The target is the bacterial quinol monooxygenase YgiN: MGRVVIACYAPRAGREEELHHLAREHVPRLRAEGLVTGREPIISVATDGTVVEVFEWVSEAAIAAAHESAAVRAMWDEFERVSTYVPIGSLTEAARLFSEFAPLPSVSATPPPGHE

The starting binder is a nanobody, numbered sequentially along its chain, as is the target: QVQLQESGGGLVQAGGSLRLSCAASGTLFRNNIMGWYRQAPGKERELVASISNIGVINYADSVKGRFTISRDNAKNTVYLQMNSLKPEDTAVYYCAVTRAVPGSADPPPDYWGQGTQVTVSS

Predicted starting complex, target first:
């Protein structure tokens, strides 16, 4: 049986969109390496901007194998440039009886107004 | 490359204390876990204590309440204060640095120190 995990990525200032892109790519890239099950991840955003991902490794051995994969290590380099990892317990939502998060925004939506 | 230098091991009587230090040089992963593992003769290497770059700490059940891990991020140094030592704590203690990765409870360390002997006499 797999290992279901909660990973929390706090974005570095100004890198939120890059983190969102990486979060959507995370499980697909692990799946290409055979490291995760067919279960789709749940990706959400806390009020402080932290991205919360629930996903499933195929096994504990798959976690160890990820450390040896050049493709996975390159992906982790990308995550490290745009985020830090924080425990779920550090989020305000985690102290509530029921933790509620917003869904990760869709990439296929109408582009936001140009105020950049 | 990361290099790890342990210090502070030695011989101590049961009930005594030792403090281990390990300084890391070179480029560390931005999201990292520094920690201590130990290996007694004839046994597998086991995690003793770990501390992440943001201060998340884990201890093996066998050392909870007796050992305290801390780190100084400015010096890239991890410490293990070992109190109330028992003969069962006798082992080679290894400093380790591990890349923190999403969803891994026990990732294999990426770098190891040479080890320092801790011997607790009866």
């Amino acid at each position: 049986m797999g290992r279901v995990v909660i990973a929390c990525y706090a974005p570095r200032a100004g890198r939120e969109e890059e983190l969102h892109h990486l979060a959507r790519e995370h499980v697909p890239r692990l799946r290409a390496e055979g490291l995760v099950t067919g279960r789709e991840p749940i990706i959400s955003v806390a009020t402080d901007g932290t991205v919360v991902e629930v996903f499933e490794w195929v096994s504990e051995a798959a976690i160890a194998a990820a450390h040896e994969s050049a493709a996975v290590r390159a992906m982790w380099d990308e995550f490290e440039r745009v985020s830090t990892y924080v425990p779920i317990g550090s989020l305000t939502e985690a102290a509530r009886l029921f933790s509620e998060f917003a869904p990760l925004p869709s990439v296929s939506a109408t582009p936001p107004p140009g105020h950049e | 490359q990361v290099q790890l230098q342990e210090s502070g091991g030695g011989l101590v009587q049961a009930g005594g204390s030792l403090r281990l230090s390990c300084a890391a040089s070179g480029t560390l992963f931005r999201n990292n876990i520094m920690g201590w593992y130990r290996q007694a003769p004839g046994k597998e290497r086991e995690l003793v204590a770990s501390i992440s770059n943001i201060g998340v700490i884990n201890y093996a059940d066998s050392v909870k309440g007796r050992f305290t891990i801390s780190r100084d991020n400015a010096k890239n140094t991890v410490y293990l204060q070992m109190n109330s030592l028992k003969p069962e704590d006798t082992a080679v203690y290894y400093c380790a640095v591990t890349r923190a990765v999403p969803g891994s409870a026990d990732p294999p360390p990426d770098y190891w120190g040479q080890g320092t002997q801790v011997t607790v006499s009866s």

All the structures and outcomes here come from computational predictions of the interface, and none is measured.

## Position 31, leucine

We begin with N to L at binder position 31, in CDR1, a swap that leaves predicted binding about where it is. The binder's N31 rests against the target's Y85, and leucine extends that contact to target E80 and T84. Meanwhile, in CDR3, binder R99 loses its contact with target W76. The gain and the loss may simply cancel. The starting design remains the incumbent, our best so far.

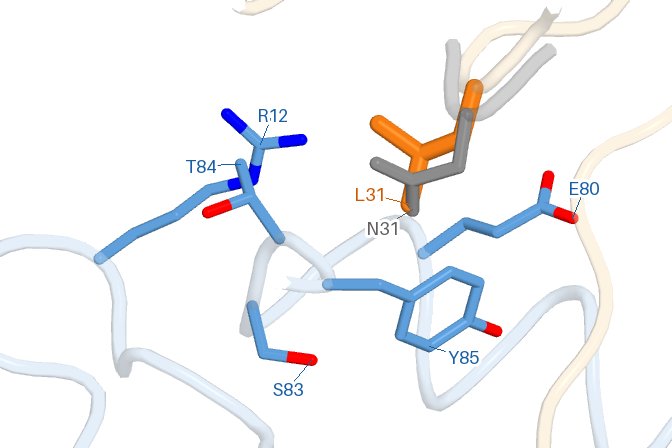
N to L at binder position 31 near target E80, T84 and Y85, with the old side chain gray, the new one orange and target residues blue. Each close-up shows one of several predicted models, with close polar atoms joined by dashes; the text follows the consensus of the predictions, so the two can differ.

## Position 108, lysine

Our calculations indicate that P to K at binder position 108 is roughly neutral toward complex formation. This CDR3 proline lies against H67, on a target helix, whereas lysine finds no lasting partner. Binder R99 again comes away from target W76. Since the variant holds level anyway, neither contact looks essential, and we keep the incumbent.

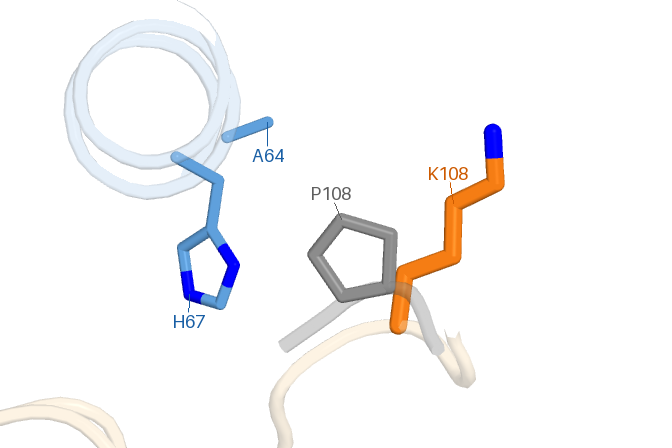
P to K at binder position 108, with target A64 and H67.

## Position 102, tryptophan

Next comes P to W at binder position 102, and here we flag a large predicted loss of affinity. The proline, also in CDR3, nestles among the target's aromatic Y9, W76 and Y85. With tryptophan, the binder cannot be placed reliably, so we have no new contacts to read. Plausibly, a space that suits a compact ring cannot take one so much larger. Proline stays.

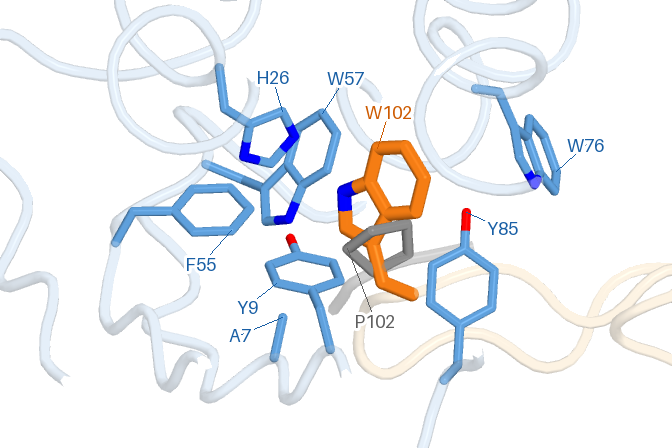
P to W at binder position 102, with target residues including Y9, W76 and Y85.

## Position 108, asparagine

For P to N at binder position 108, predicted affinity shows no real departure from the incumbent. Like lysine, asparagine gives up the proline's contact with target H67 and forms nothing stable in its place, and binder R99 loses target W76. A shorter, uncharged side chain thus fares much like a long, positive one. The swap is not kept.

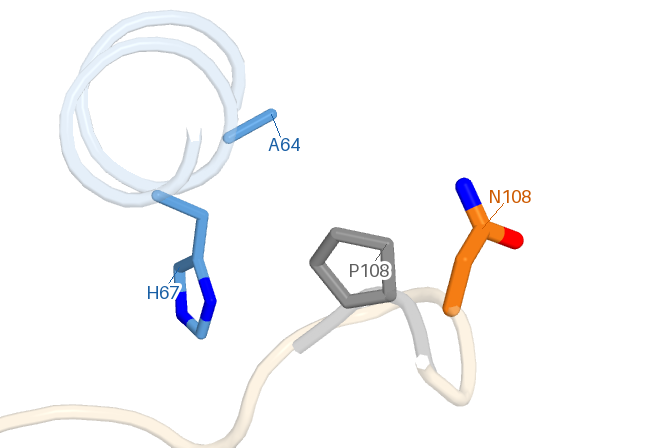
P to N at binder position 108, beside target A64 and H67.

## Position 103, tyrosine

We compute G to Y at binder position 103 against the incumbent, and the outcome is strongly negative for binding. This CDR3 glycine makes a hydrogen bond through its backbone to W57, on a target strand. The tyrosine variant yields no trustworthy arrangement of the complex. Glycine has only a hydrogen for a side chain, which may be what lets the loop approach so closely. We leave it in place.

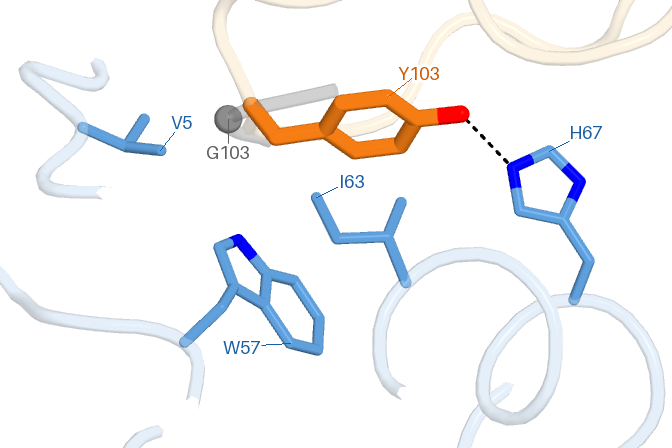
G to Y at binder position 103, with target V5, W57, I63 and H67.

## Position 108, serine

Now take P to S at binder position 108, which hardly moves predicted binding. The contact with target H67 disappears again, though this time binder R99 holds on to target W76. Lysine, asparagine and serine all give the same answer, suggesting that this position contributes little to the interface. The incumbent is unchanged.

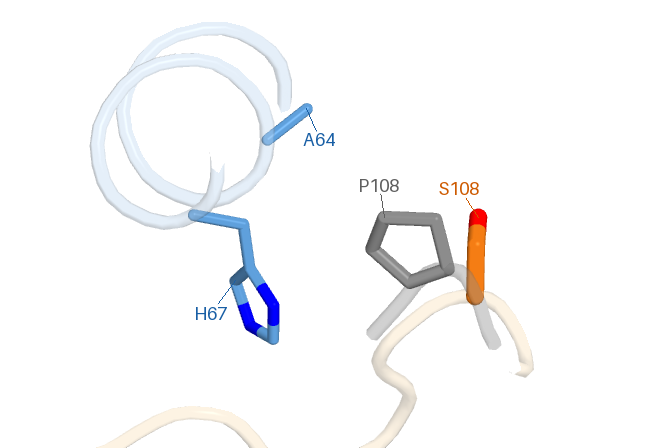
P to S at binder position 108, near target A64 and H67.

## Position 103, tryptophan

Our calculations indicate that G to W at binder position 103 disfavors complex formation. The tryptophan touches target V5, A7, H26, F55, W57 and W76, and its backbone hydrogen bond goes to target H67, where glycine's went to W57. Other contacts appear too, including backbone hydrogen bonds from binder R30 to target E80 and from binder P102 to target H67.

But look at what goes: binder R99 and V101 both leave target W76, and binder P102 leaves target Y9. The likely reading is that the large ring finds room by displacing its own loop, so a well-buried side chain can still be a poor trade. Glycine stays.

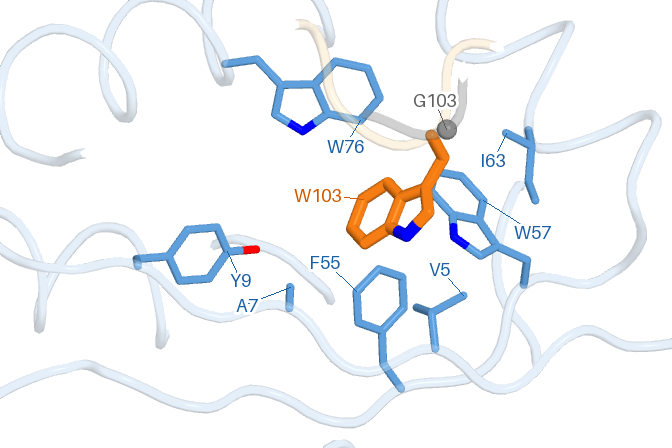
G to W at binder position 103, with the old binder laid onto the new pose and target residues including F55, W57 and W76.

## Position 29, proline

With F to P at binder position 29, in CDR1, we flag a predicted gain in affinity. Both residues only graze target E80, so direct contact does not explain it. The change is next door, where binder R30 gains hydrogen bonds with target E80, one using its own backbone and one reaching the backbone of E80. Binder V101, meanwhile, loses its contact with target H67.

Proline restricts the backbone and removes a bulky aromatic ring, and either could help CDR1 settle against the target. This variant becomes the incumbent.

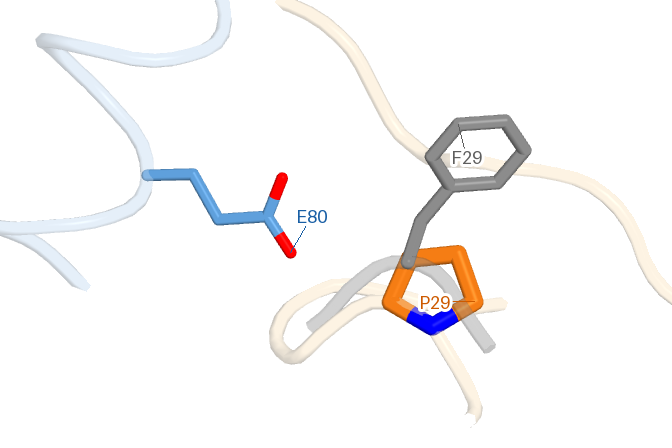
F to P at binder position 29, with target E80.

## Position 30, glycine

On that new background, R to G at binder position 30 gives a predicted affinity about level with the incumbent's. The arginine lies against target R12 and E80, which puts its positive charge close to another on R12. Glycine removes that pairing and keeps its own backbone hydrogen bond to E80. However, it gives up the side-chain packing and the bond to the backbone of E80, and binder N31 loses a hydrogen bond to the backbone of target Y85. Relief from repulsion may be offset by these losses, and the swap is not adopted here.

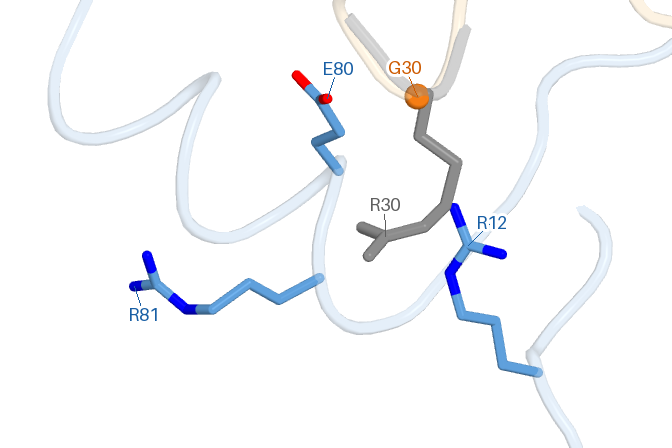
R to G at binder position 30, with target R12, E80 and R81.

## Position 54, valine

Computed against the incumbent, I to V at binder position 54 comes out positive for binding. In CDR2, isoleucine leans on target V86, while valine, a carbon shorter, only brushes the target stretch from T84 to P87. Elsewhere, binder N31 gains a hydrogen bond to target E80, and binder R99 loses its salt bridge to that same glutamate.

Better packing at position 54 is not what we see. Perhaps the smaller side chain lets neighboring CDR1 sit more favorably. We carry valine forward, together with P29.

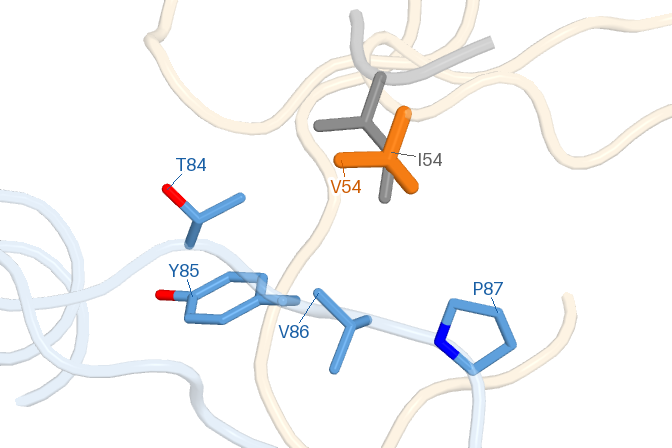
I to V at binder position 54, alongside target T84, Y85, V86 and P87.

## Position 31, serine

Consider N to S at binder position 31, which impairs predicted binding. By now the asparagine hydrogen-bonds to target E80 and to the backbones of target S83 and Y85, while resting on T84 and Y85. Serine touches E80 and Y85 but keeps none of those bonds. Binder R30 also loses its hydrogen bonds with E80 and its contact with target R12, and the return of the salt bridge between binder R99 and E80 evidently does not compensate.

Serine is probably too short to stand in for the amide, which can both donate and accept hydrogen bonds. Leucine was tolerated here, but in the starting design, before this network had formed. We keep asparagine.

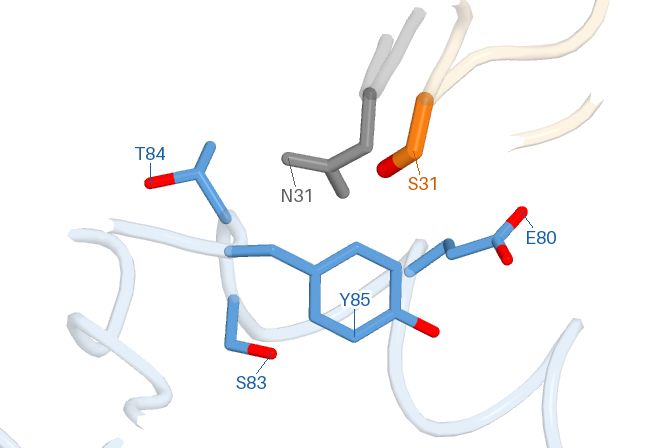
N to S at binder position 31, with target E80, S83, T84 and Y85.

## Position 103, leucine

Our calculations indicate that G to L at binder position 103 strongly disfavors complex formation. We start from glycine's backbone bond to target W57 and end with no dependable model of the bound state. Leucine is not aromatic, so the trouble shared with tyrosine and tryptophan is probably bulk, or the loss of glycine's backbone freedom. The incumbent stands.

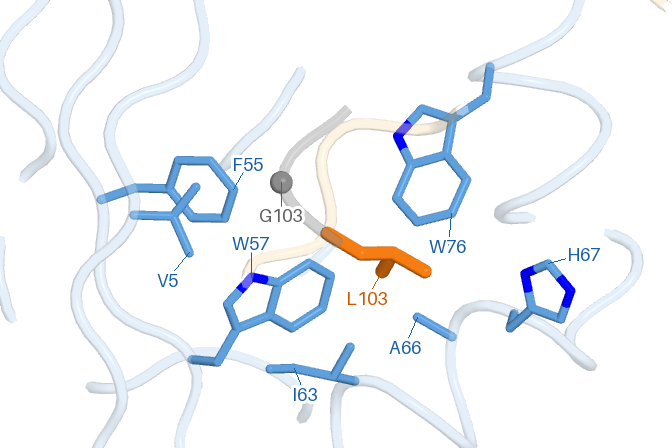
G to L at binder position 103, with target residues including F55, W57, I63 and H67.

## Position 30, glycine alongside V54

We return to R to G at binder position 30, now with V54 present, and flag a predicted gain in affinity. As before, glycine sheds arginine's side-chain contacts and the like-charge pairing with target R12, while keeping its backbone bond to target E80. This time binder N31 keeps its bond to the backbone of target Y85, and also settles against E80.

With that network intact, removing the repulsion may finally pay off. Notice that the same swap can fare differently in a slightly different design. G30 joins the incumbent.

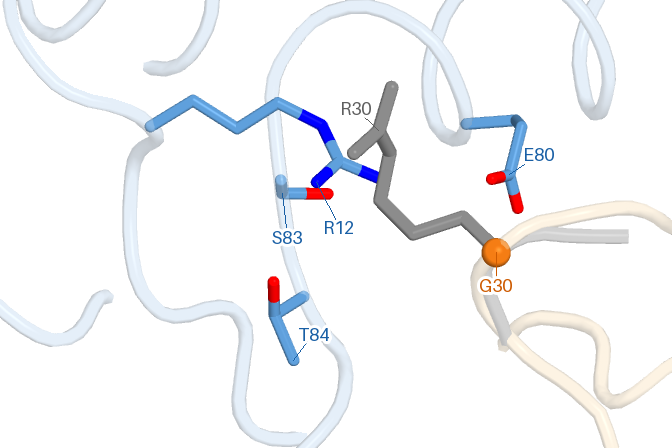
R to G at binder position 30 in the V54 design, with target R12, E80, S83 and T84.

## Position 29, alanine

For P to A at binder position 29, predicted affinity stays about the same as the incumbent's. Alanine skims target E80 just as proline does, and the other contacts hold. So proline's rigidity appears dispensable, at least now, and its earlier benefit may have come from removing phenylalanine. With nothing to choose between them, proline stays.

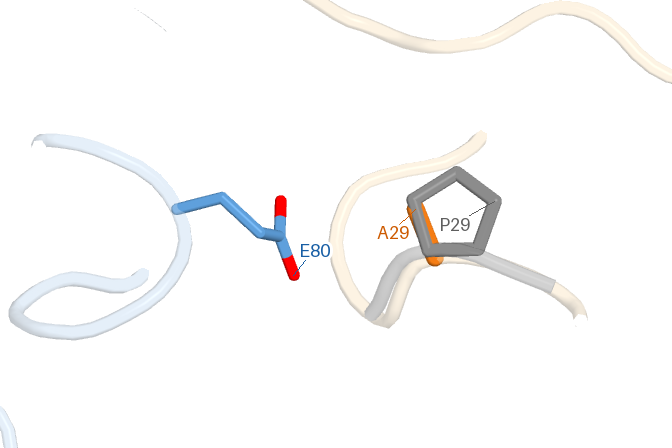
P to A at binder position 29, near target E80.

## Position 102, valine

We compute P to V at binder position 102, and the outcome is strongly negative for binding. In the incumbent, proline fits against target Y9, W76, F79 and Y85. Valine keeps W76 and Y85 and picks up F55, but lets go of Y9 and F79. Binder N31 loses hydrogen bonds to target E80 and S83, and binder R99 loses its bond to the backbone of target W76.

There are gains, with binder R99 pairing with target E80, A100 touching target Y85 and V101 touching target H67, yet they seem to fall well short. Valine is close to proline in size, so bulk alone cannot explain both swaps at this position. The ring's shape and its hold on the backbone probably matter, and we retain it.

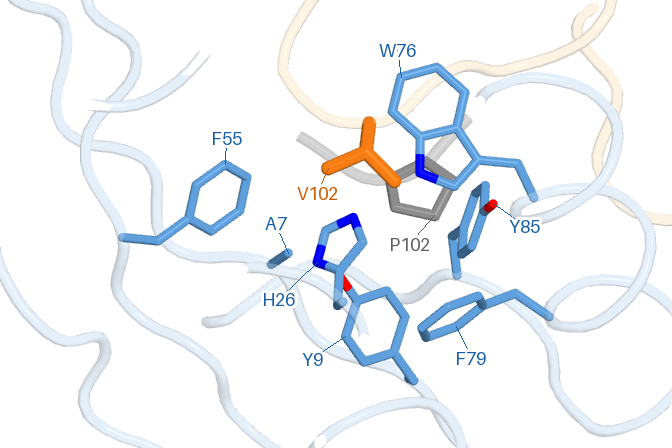
P to V at binder position 102, among target residues including Y9, F55, W76, F79 and Y85.

## Position 104, aspartate

Here is S to D at binder position 104, in CDR3, which improves predicted binding. Serine hydrogen-bonds to target H67. Aspartate preserves that bond and also reaches target I63, while binder A100 gains contact with target Y85. A carboxylate is a good partner for a histidine that donates a hydrogen bond, and the slightly larger side chain may seat the loop more snugly. This variant becomes the incumbent.

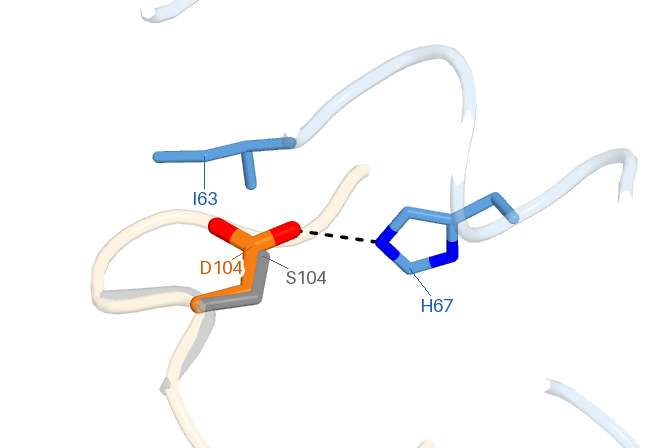
S to D at binder position 104, with target I63 and H67.

## What the predictions favor

The best design overall carries F to P at position 29, R to G at 30, I to V at 54 and S to D at 104. Its modelled interface is confident, and its predicted binding is far better than that of the starting design.

Here is its sequence: QVQLQESGGGLVQAGGSLRLSCAASGTLPGNNIMGWYRQAPGKERELVASISNVGVINYADSVKGRFTISRDNAKNTVYLQMNSLKPEDTAVYYCAVTRAVPGDADPPPDYWGQGTQVTVSS

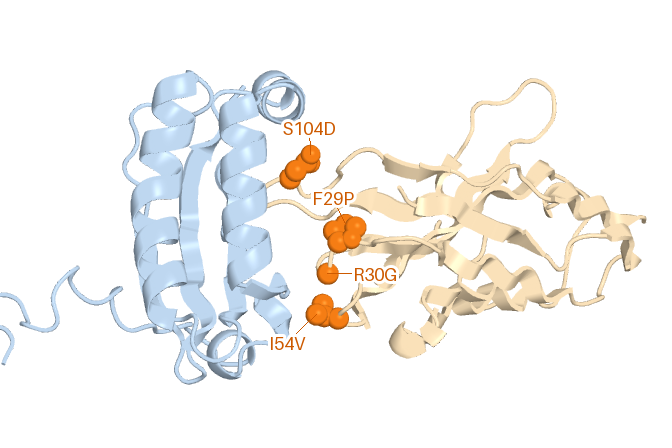
The whole final complex, with the target pale blue, the binder pale orange and the side chains that differ from the start as orange spheres.

So what does YgiN want from a binder? In CDR3, the predictions favor proline at 102, fitted among target Y9, W76, F79 and Y85, followed by glycine at 103, whose backbone bonds to target W57. They favor aspartate at 104, facing target H67 and I63. Binder R99 forms a salt bridge with target D77, and binder A100 and V101 cover target Y85 and W76, though these positions were never varied.

In CDR1, the predictions favor asparagine at 31, bonding to target E80 and the backbones of S83 and Y85. Small residues suit its surroundings: proline or alanine at 29, valine at 54 in CDR2 and, once that valine is present, glycine at 30, which avoids a positive charge beside target R12. Position 108 accepts varied polar side chains without predicted benefit.

Above all, the predictions argue against replacing the proline at 102, putting bulk at 103, or shortening the asparagine at 31 once its hydrogen bonds are in place.